Designing a nanobody against an HNH endonuclease

The target, an HNH endonuclease from Gammaproteobacteria (possibly one domain of it): MDAYGEVCAITGCNLPAVLEAAHIHPYKGTHTNVASNGLLLRADIHTLFDLGLIAIESDTMTVRVSPKLRGTDYSILDGSSLRLASKESQRASPEALDWHRSQCDWCA

The starting nanobody: QVQLQESGGGLVQAGGSLRLSCVASGRTSSINAYVWFRQAPGKERKFVAAIVYGLTRYAESVKGRFTISRDNAKNTVHLQMNSLKPEDTAVYYCHSVDLKTDAHYWGKGTQVTVSS

A model of the two together, with the target as the first chain:
């Protein structure tokens, strides 16, 4: 992880000790261990992402936050832009993001 | 402005149980996410469990054995550790973040040692 270019994709947190490489589509072999199937996330954000309470709209790369989190400090993230890897080939795959969003019961 | 203090560590035989506590004090009104990390000697600090507004996630290595819970009235988070293995030996750290200020808080850690 490059200290100058590696931050939480959703919050911008740059503390390596609390950042995790989260799979967008769950691990299913070596083909899912590519940068485009990963987001670098702060551990609390990773928790909400895996539980389907945060999702990404892939056509705009916009963060969406579940209505269950309304009134929390996390609601401030709703509508913010996903941070993109500097190399386009390492950026989150729209297909993986769409799959993840399809698992969320609050996403239309 | 927030202090975290862990307690409940110690020496235990494999198969035993420990209950860790993390007490938050200070300006805790905007602290709603708590994470336990652990660090074995010579290794990097690793995720163990998180609780975010009552929602939980566990590392695969502890799933089914550890339970994280929160007592909002006492600003305390617990980690119940059952069926302990020597591989669970580490210093356990409680962590929180204030989302509005991006301030990070860590406890000093509590040692857990599981003898074989």
């Amino acid at each position: 992880m490059d200290a100058y270019g590696e931050v939480c994709a959703i919050t911008g947190c740059n503390l390596p000790a609390v950042l995790e490489a989260a799979h967008i589509h769950p691990y299913k072999g070596t083909h899912t261990n590519v940068a485009s199937n990963g987001l670098l996330l702060r551990a609390d954000i990773h928790t909400l992402f895996d539980l389907g309470l945060i999702a990404i709209e892939s056509d705009t790369m916009t963060v969406r936050v579940s209505p269950k989190l309304r009134g929390t400090d996390y609601s401030i993230l709703d509508g913010s832009s996903l941070r993109l890897a500097s190399k386009e080939s390492q950026r989150a795959s729209p297909e993986a993001l769409d799959w993840h969003r399809s698992q969320c019961d609050w996403c239309a | 402005q927030v202090q975290l203090q862990e307690s409940g560590g110690g020496l235990v035989q494999a198969g035993g149980s420990l209950r860790l506590s993390c007490v938050a004090s200070g300006r805790t009104s905007s602290i709603n996410a708590y994470v336990w990390f652990r660090q074995a000697p010579g290794k990097e600090r690793k995720f163990v469990a998180a609780i975010v507004y009552g929602l939980t996630r566990y590392a695969e290595s502890v799933k089914g054995r550890f339970t994280i819970s929160r007592d909002n009235a006492k600003n305390t988070v617990h980690l119940q550790m059952n069926s302990l293995k020597p591989e669970d030996t580490a210093v356990y750290y409680c962590h929180s973040v204030d989302l509005k200020t991006d301030a990070h808080y860590w406890g000093k850690g509590t040692q857990v040692t599981v003898s074989s």

The site is largely helical. The target offers hydrophobic surface at L15, A17 and V18, the acidic E20, a mixed stretch from R42 to L53, and a loop and helix around D73 and Y74. The binder meets it with its variable loops, CDR1, CDR2 and CDR3, and part of its framework. Numbering is sequential along each chain, with no antibody scheme.

All structures and binding effects here are computed, and none is measured. Each step alters the incumbent, the best design so far, and is compared with it. Changes carry forward only when the variant ranks better.

Step 1. Binder L99, in CDR3, rests against target D73 and Y74. What does L99V do?

Prediction: The variant ranks better and becomes the incumbent. Valine touches the same residues, so the contacts do not explain the gain. Its shorter side chain may fit more easily.

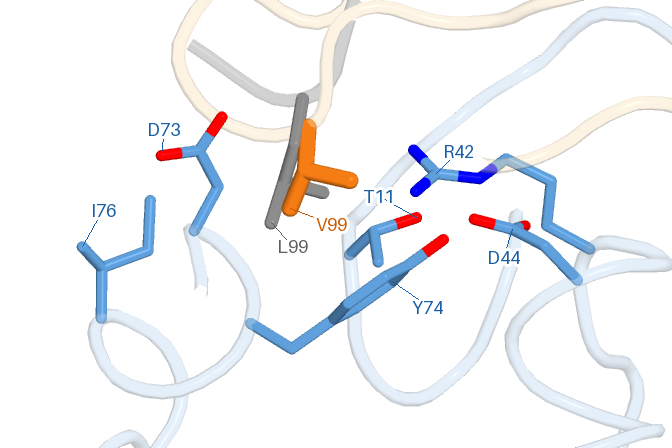
L99V is shown with the old side chain gray, the new one orange, and target residues, including D73 and Y74, blue. Dashes in these pictures mark polar contacts in a single prediction; the discussion ignores those that don't recur across predictions.

Step 2. Binder N32, in CDR1, has no lasting contact with the target. Does N32H matter?

Prediction: The ranking is about level, and the incumbent stays. Histidine only grazes target D73, probably too lightly to count.

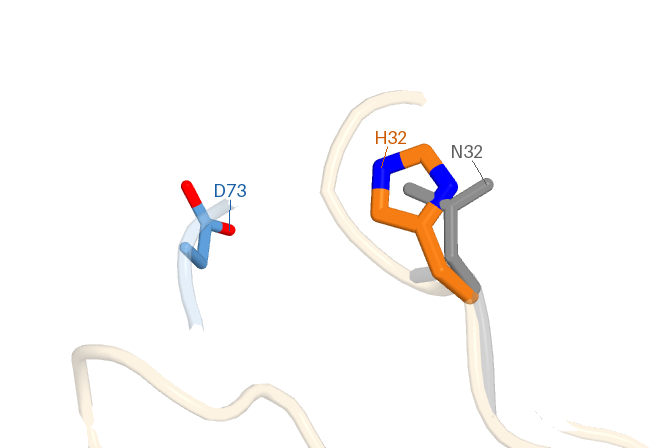
N32H is shown beside target D73.

Step 3. Binder V97, in CDR3, lies against target R42. How does V97E fare?

Prediction: It comes out behind. Glutamate forms a salt bridge with target R42 but also sits against target D44. Repulsion between the acids plausibly outweighs the new attraction.

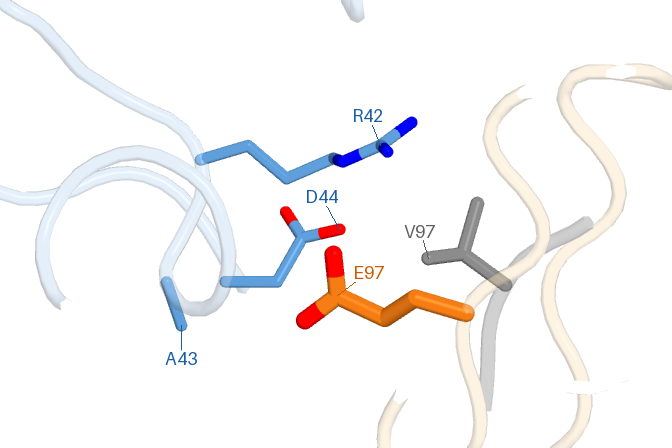
V97E is shown with target R42, A43 and D44.

Step 4. Binder R57, in CDR2, forms a salt bridge with target E20 and a hydrogen bond to the target A43 backbone. It also lies along target H46 and T47, hydrogen bonding to both. What follows from R57Y?

Prediction: The design ranks far worse, and no reliable bound arrangement emerges. A rigid, neutral ring probably cannot replace arginine's charge and spread of hydrogen bond donors.

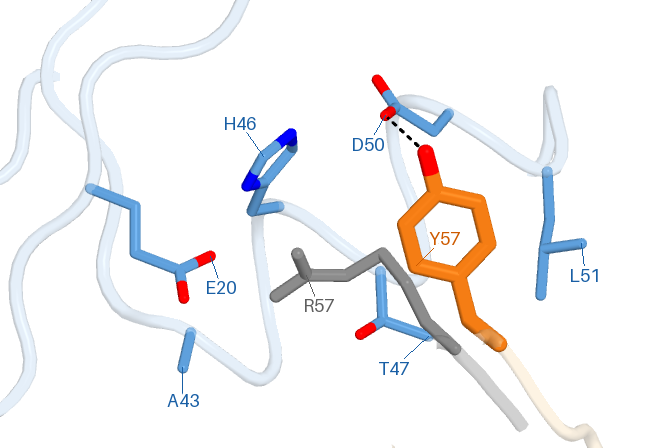
R57Y is shown with target E20, A43, H46 and T47.

Step 5. What if R57T puts a small polar residue in place of that arginine, the partner of target E20?

Prediction: Modelled affinity is far lower, and the binder's placement is uncertain. Threonine is uncharged and likely too short to span the same partners.

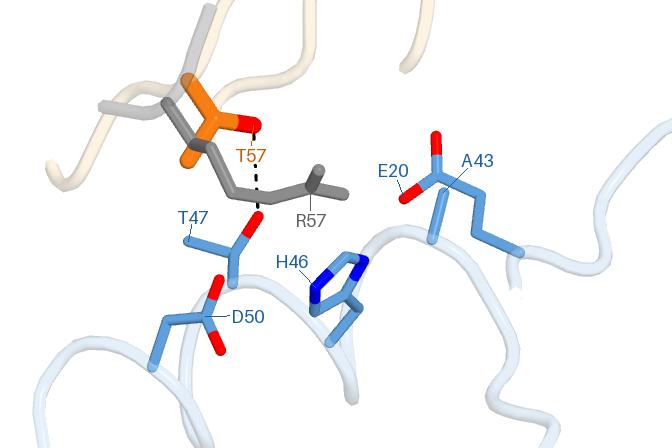
R57T appears near target E20, H46 and T47.

Step 6. Binder L55, in CDR2, touches target L51. What is the effect of L55Y?

Prediction: The variant comes out ahead and is carried forward. Tyrosine touches both target L51 and L53, and its broad ring probably covers this hydrophobic patch more fully.

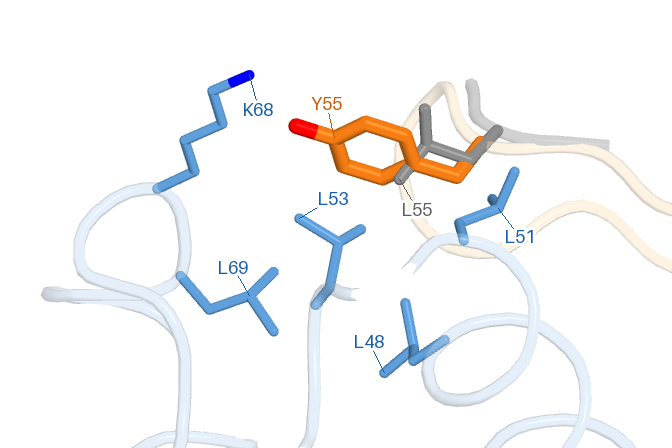
L55Y is shown with target L48, L51 and L53.

Step 7. Binder A33, in CDR1, sits against target D44, while binder D102, in CDR3, has a salt bridge to target R42. How do A33S and D102Q fare together?

Prediction: The pair ranks better and is kept. Serine hydrogen bonds to target Y74, and glutamine to target R42 and the T11 backbone. Binder Y53 also gains a hydrogen bond to the target D73 backbone. These bonds may more than repay the lost salt bridge, though neither change can be credited alone.

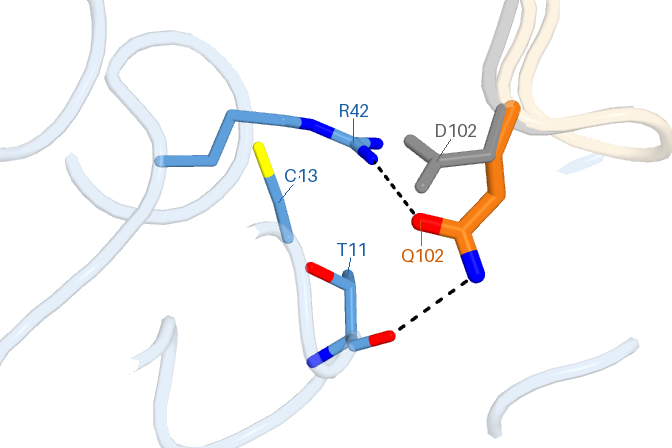
D102Q is shown with target T11, C13 and R42.

Step 8. Binder Y34 has no stable target contact, Y55 covers target L51 and L53, V99 meets target D73 and Y74, and Q102 bonds to target T11 and R42. What comes of Y34F, Y55L, V99L and Q102G?

Prediction: The variant falls far behind. Phenylalanine likewise has no steady partner, and the leucines keep their positions' contacts. Glycine loses glutamine's hydrogen bonds, and binder Y53 loses its bond to target D73. Those losses may contribute, despite binder D98 no longer being near the like-charged target D73, but the blame cannot be divided.

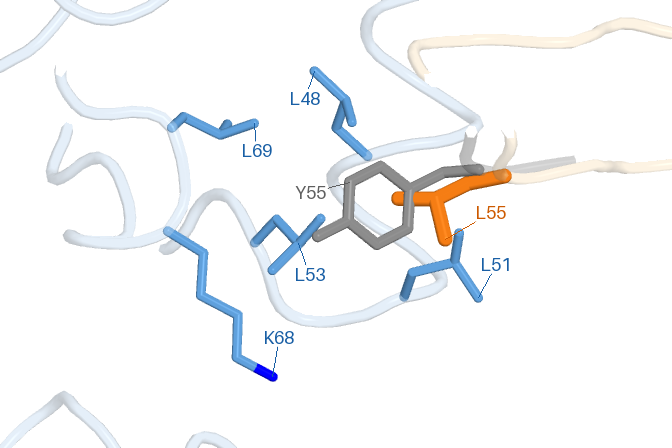
Y55L is shown with target L48, L51 and L53.

Step 9. Binder R57 makes both polar and packing contacts around target E20, H46 and T47. What happens with R57L?

Prediction: Computed affinity is far lower. Leucine still lies against target H46 and T47 but forms no salt bridge or hydrogen bonds, suggesting that packing alone is insufficient here.

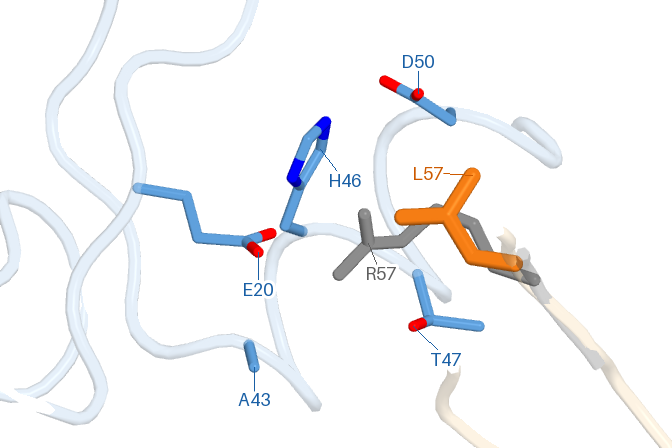
R57L appears with target E20, H46 and T47.

Step 10. In CDR2, binder A50 grazes target T47, Y53 meets target T72, D73 and Y74, Y55 covers target L51 and L53, and R57 pairs with target E20. What do A50H, Y53D, Y55F and R57V do?

Prediction: They rank far worse, with no dependable placement of the binder. Losing the arginine could be enough, given the earlier steps, so little can be learned about the other changes.

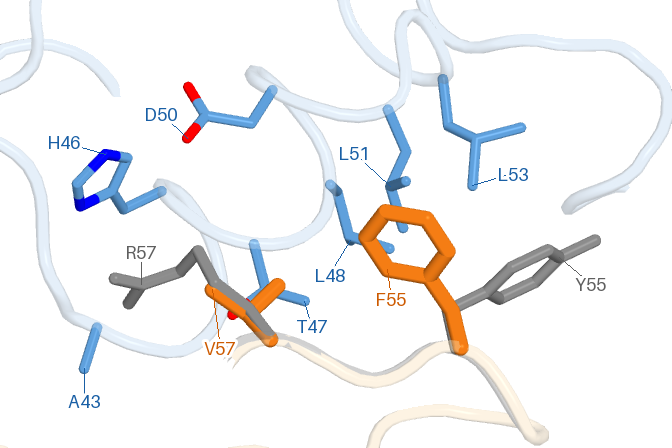
R57V and Y55F are laid onto the earlier design's pose, near target H46, T47, L51 and L53.

Step 11. R57K keeps a positive charge where binder arginine engages target E20, A43, H46 and T47. How does it compare?

Prediction: It ranks worse. Lysine touches target H46, T47 and D50 without the salt bridge or hydrogen bonds. Arginine's reach and flat, branched tip appear to matter as well as its charge.

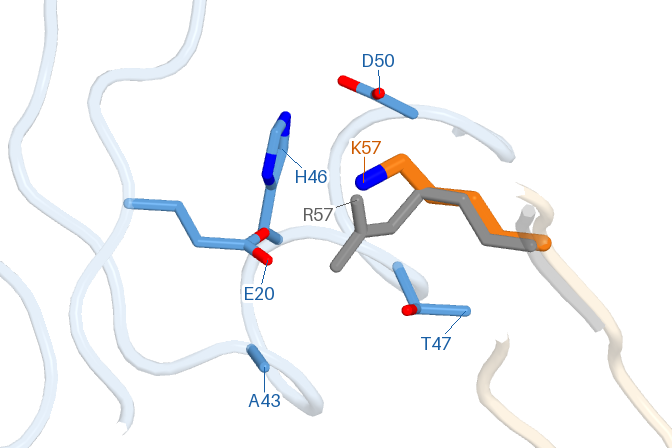
R57K is shown with target E20, H46, T47 and D50.

Step 12. Binder N32 lacks a steady partner, and binder Y53 touches target T72 and Y74 while bonding to the D73 backbone. Target D73 also lies near the like-charged binder D98 and forms a salt bridge with binder K100. What results from N32H, Y53V, D98R and K100R?

Prediction: Expected affinity is higher, making this the incumbent. Histidine lies along target T72, D73 and Y74 and takes over the backbone bond. Valine touches target L69, T72 and Y74. Binder R100 keeps the salt bridge and reaches target I76, while binder R98 has no lasting contact. Less repulsion and a closer fit may both help. N32H made no clear difference alone, so any benefit from it probably depends on its neighbours.

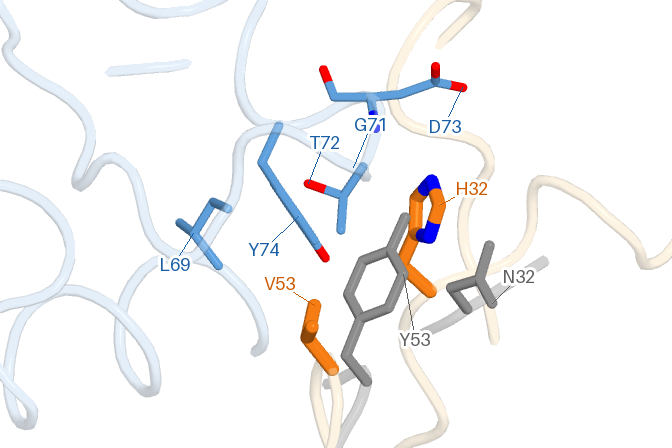
Y53V and N32H are shown with target L69, T72, D73 and Y74.

Step 13. Binder H32 lies along target T72 to Y74, A50 grazes target T47, V52 nestles among target D44, T47, L48 and Y74, and R57 pairs with target E20. How do H32N, A50S, V52I and R57F fare?

Prediction: The set comes out behind. Serine gains a hydrogen bond to target T47 and isoleucine keeps valine's contacts, but asparagine only brushes target T72 and Y74. Phenylalanine rests on target T47, D50 and L51 without arginine's polar bonds. The losses at binder positions 32 and 57 are likely causes.

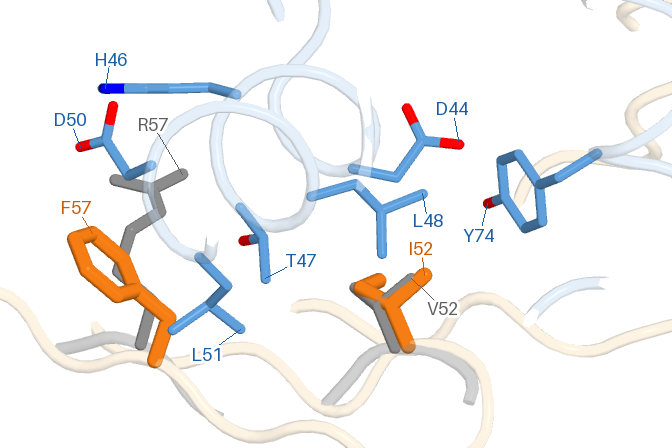
R57F and V52I appear with target D44, T47, L48, D50, L51 and Y74.

Step 14. Binder V99 sits against target D73 and Y74. What does V99L do on its own in this incumbent?

Prediction: It ranks worse. Leucine keeps those contacts, but binder H32 loses its bond to the target D73 backbone and its contact with target Y74. The longer side chain may disturb a neighbour sharing that surface.

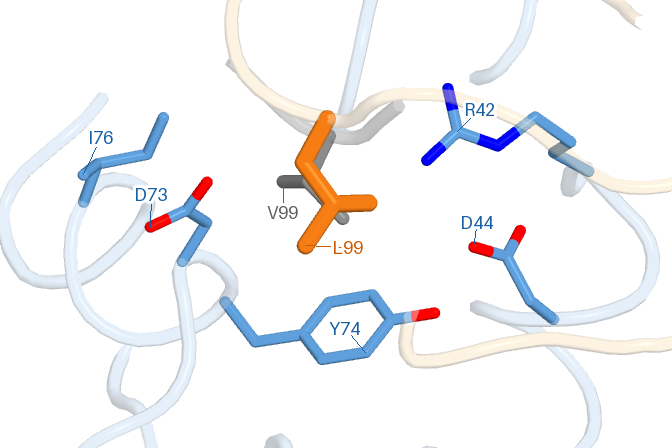
V99L is shown with target D73, Y74 and I76.

Step 15. Binder V52 is surrounded by target D44, T47, L48 and Y74. What is the effect of V52L?

Prediction: The design drops far behind, and its binding geometry is uncertain. The space seems too tight for leucine's extra length and different branching.

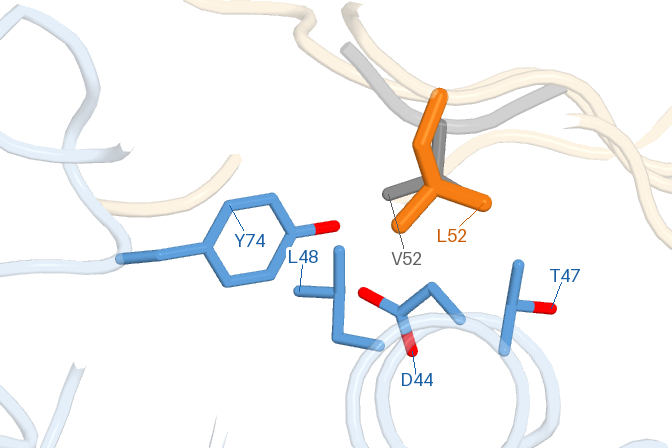
V52L is laid onto the earlier design's pose, among target D44, T47, L48 and Y74.

Step 16. Binder V99 touches target Y74 and the acidic D73. What does V99R bring?

Prediction: Modelled affinity is far lower, with no trustworthy structure for the complex. Arginine's bulk probably costs more than any attraction to target D73 returns.

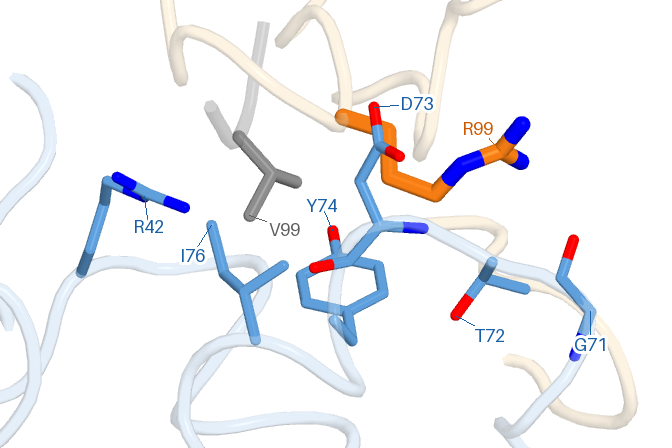
V99R is laid onto the earlier design's pose, near target R42, D73 and Y74.

Step 17. Binder V35, in CDR1, touches target A43. Binder V52 sits among target D44, T47, L48 and Y74, Y55 covers target L51 and L53, and R57 pairs with target E20. What follows from V35H, V52I, Y55L and R57N?

Prediction: The combination ranks far worse. Histidine hydrogen bonds to the target D44 backbone, asparagine bonds to target T47, and isoleucine keeps valine's partners. However, the links to target E20 and L53 disappear, and binder V53 loses target L69, T72 and Y74. The new bonds apparently cannot offset these losses across CDR2.

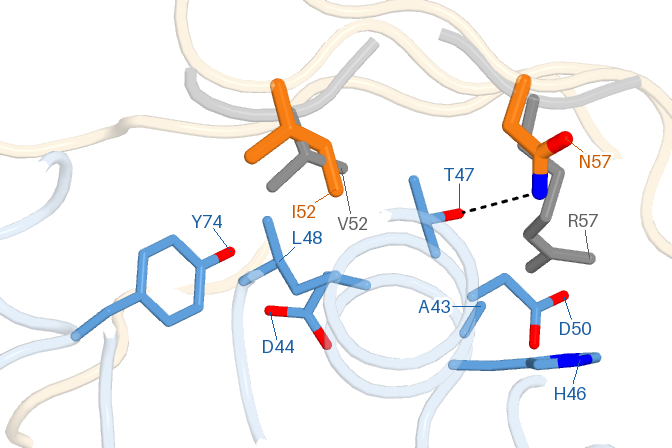
V52I and R57N are shown with target D44, H46, T47, L48 and Y74.

Step 18. Binder R57 spans target E20, A43, H46 and T47. How does R57S compare?

Prediction: It comes out far behind. The binder takes a different pose, with serine touching and hydrogen bonding to target Y74. This suggests that arginine helps set the whole binder's orientation.

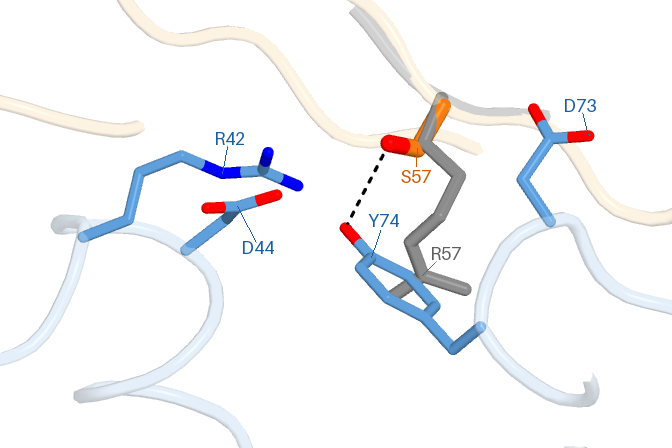
R57S is shown with the old binder laid onto the new pose, near target R42, D44, D73 and Y74.

Step 19. Binder H32 and V53 share target T72 and Y74, with the valine also reaching target L69. Binder R100 meets target D73 and I76, and Q102 bonds to target T11 and R42. What do H32N, V53W, R100K and Q102L do?

Prediction: Computed affinity is lower. Asparagine and lysine preserve most contacts. Tryptophan touches target G71 and T72 but misses L69 and Y74, and leucine only skims glutamine's former partners. Poorer fit and lost hydrogen bonds may both contribute.

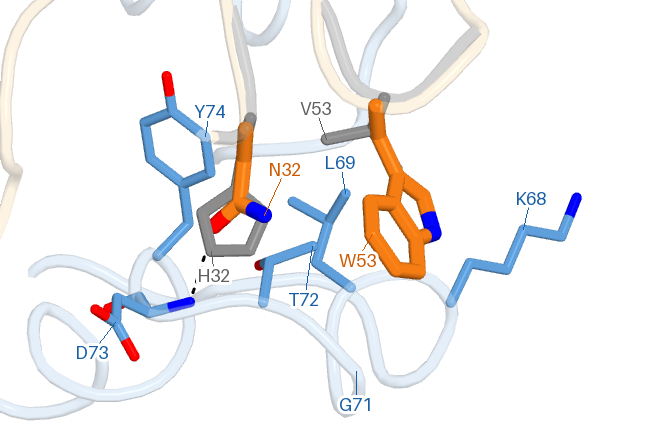
H32N and V53W appear with target L69, G71, T72, D73 and Y74.

The best design is the incumbent from step 12, which ranks far better than the start and has a confidently predicted interface. It carries N32H, A33S, Y53V, L55Y, D98R, L99V, K100R and D102Q.

Its sequence: QVQLQESGGGLVQAGGSLRLSCVASGRTSSIHSYVWFRQAPGKERKFVAAIVVGYTRYAESVKGRFTISRDNAKNTVHLQMNSLKPEDTAVYYCHSVRVRTQAHYWGKGTQVTVSS

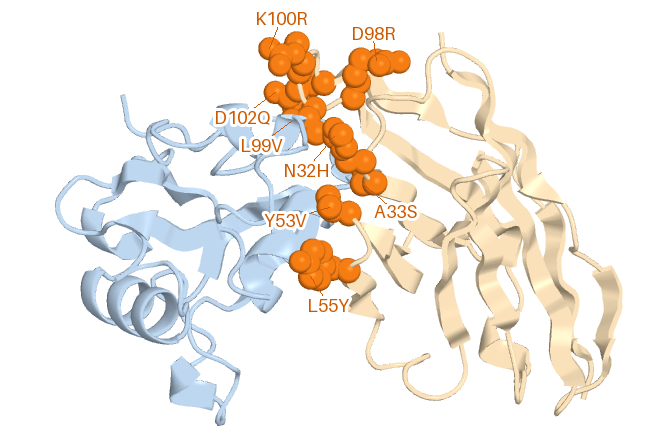
The whole final complex has the target in pale blue and the binder in pale orange, with side chains that differ from the start as orange spheres.

Above all, the predictions favor arginine at binder position 57, tying together target E20, A43, H46 and T47. Every variant without it ranks worse, even with lysine. They also favor compact valines at binder positions 52 and 99, and tyrosine at 55 over target L51 and L53. Binder F37, H95, H104 and W106 cover the hydrophobic patch around target V18, though no step tests them.

Support for the rest comes from grouped changes. It points to binder H32 and V53 along target T72 to Y74, binder R100 against target D73, and binder Q102 bonding to target T11 and R42. Binder S33 comes with these gains, but its hydrogen bond to target Y74 is intermittent, and it finally rests against target D44. The predictions argue against longer side chains at binder positions 52 and 99, acids beside target D44 and probably D73, and trading a network of polar bonds for packing alone.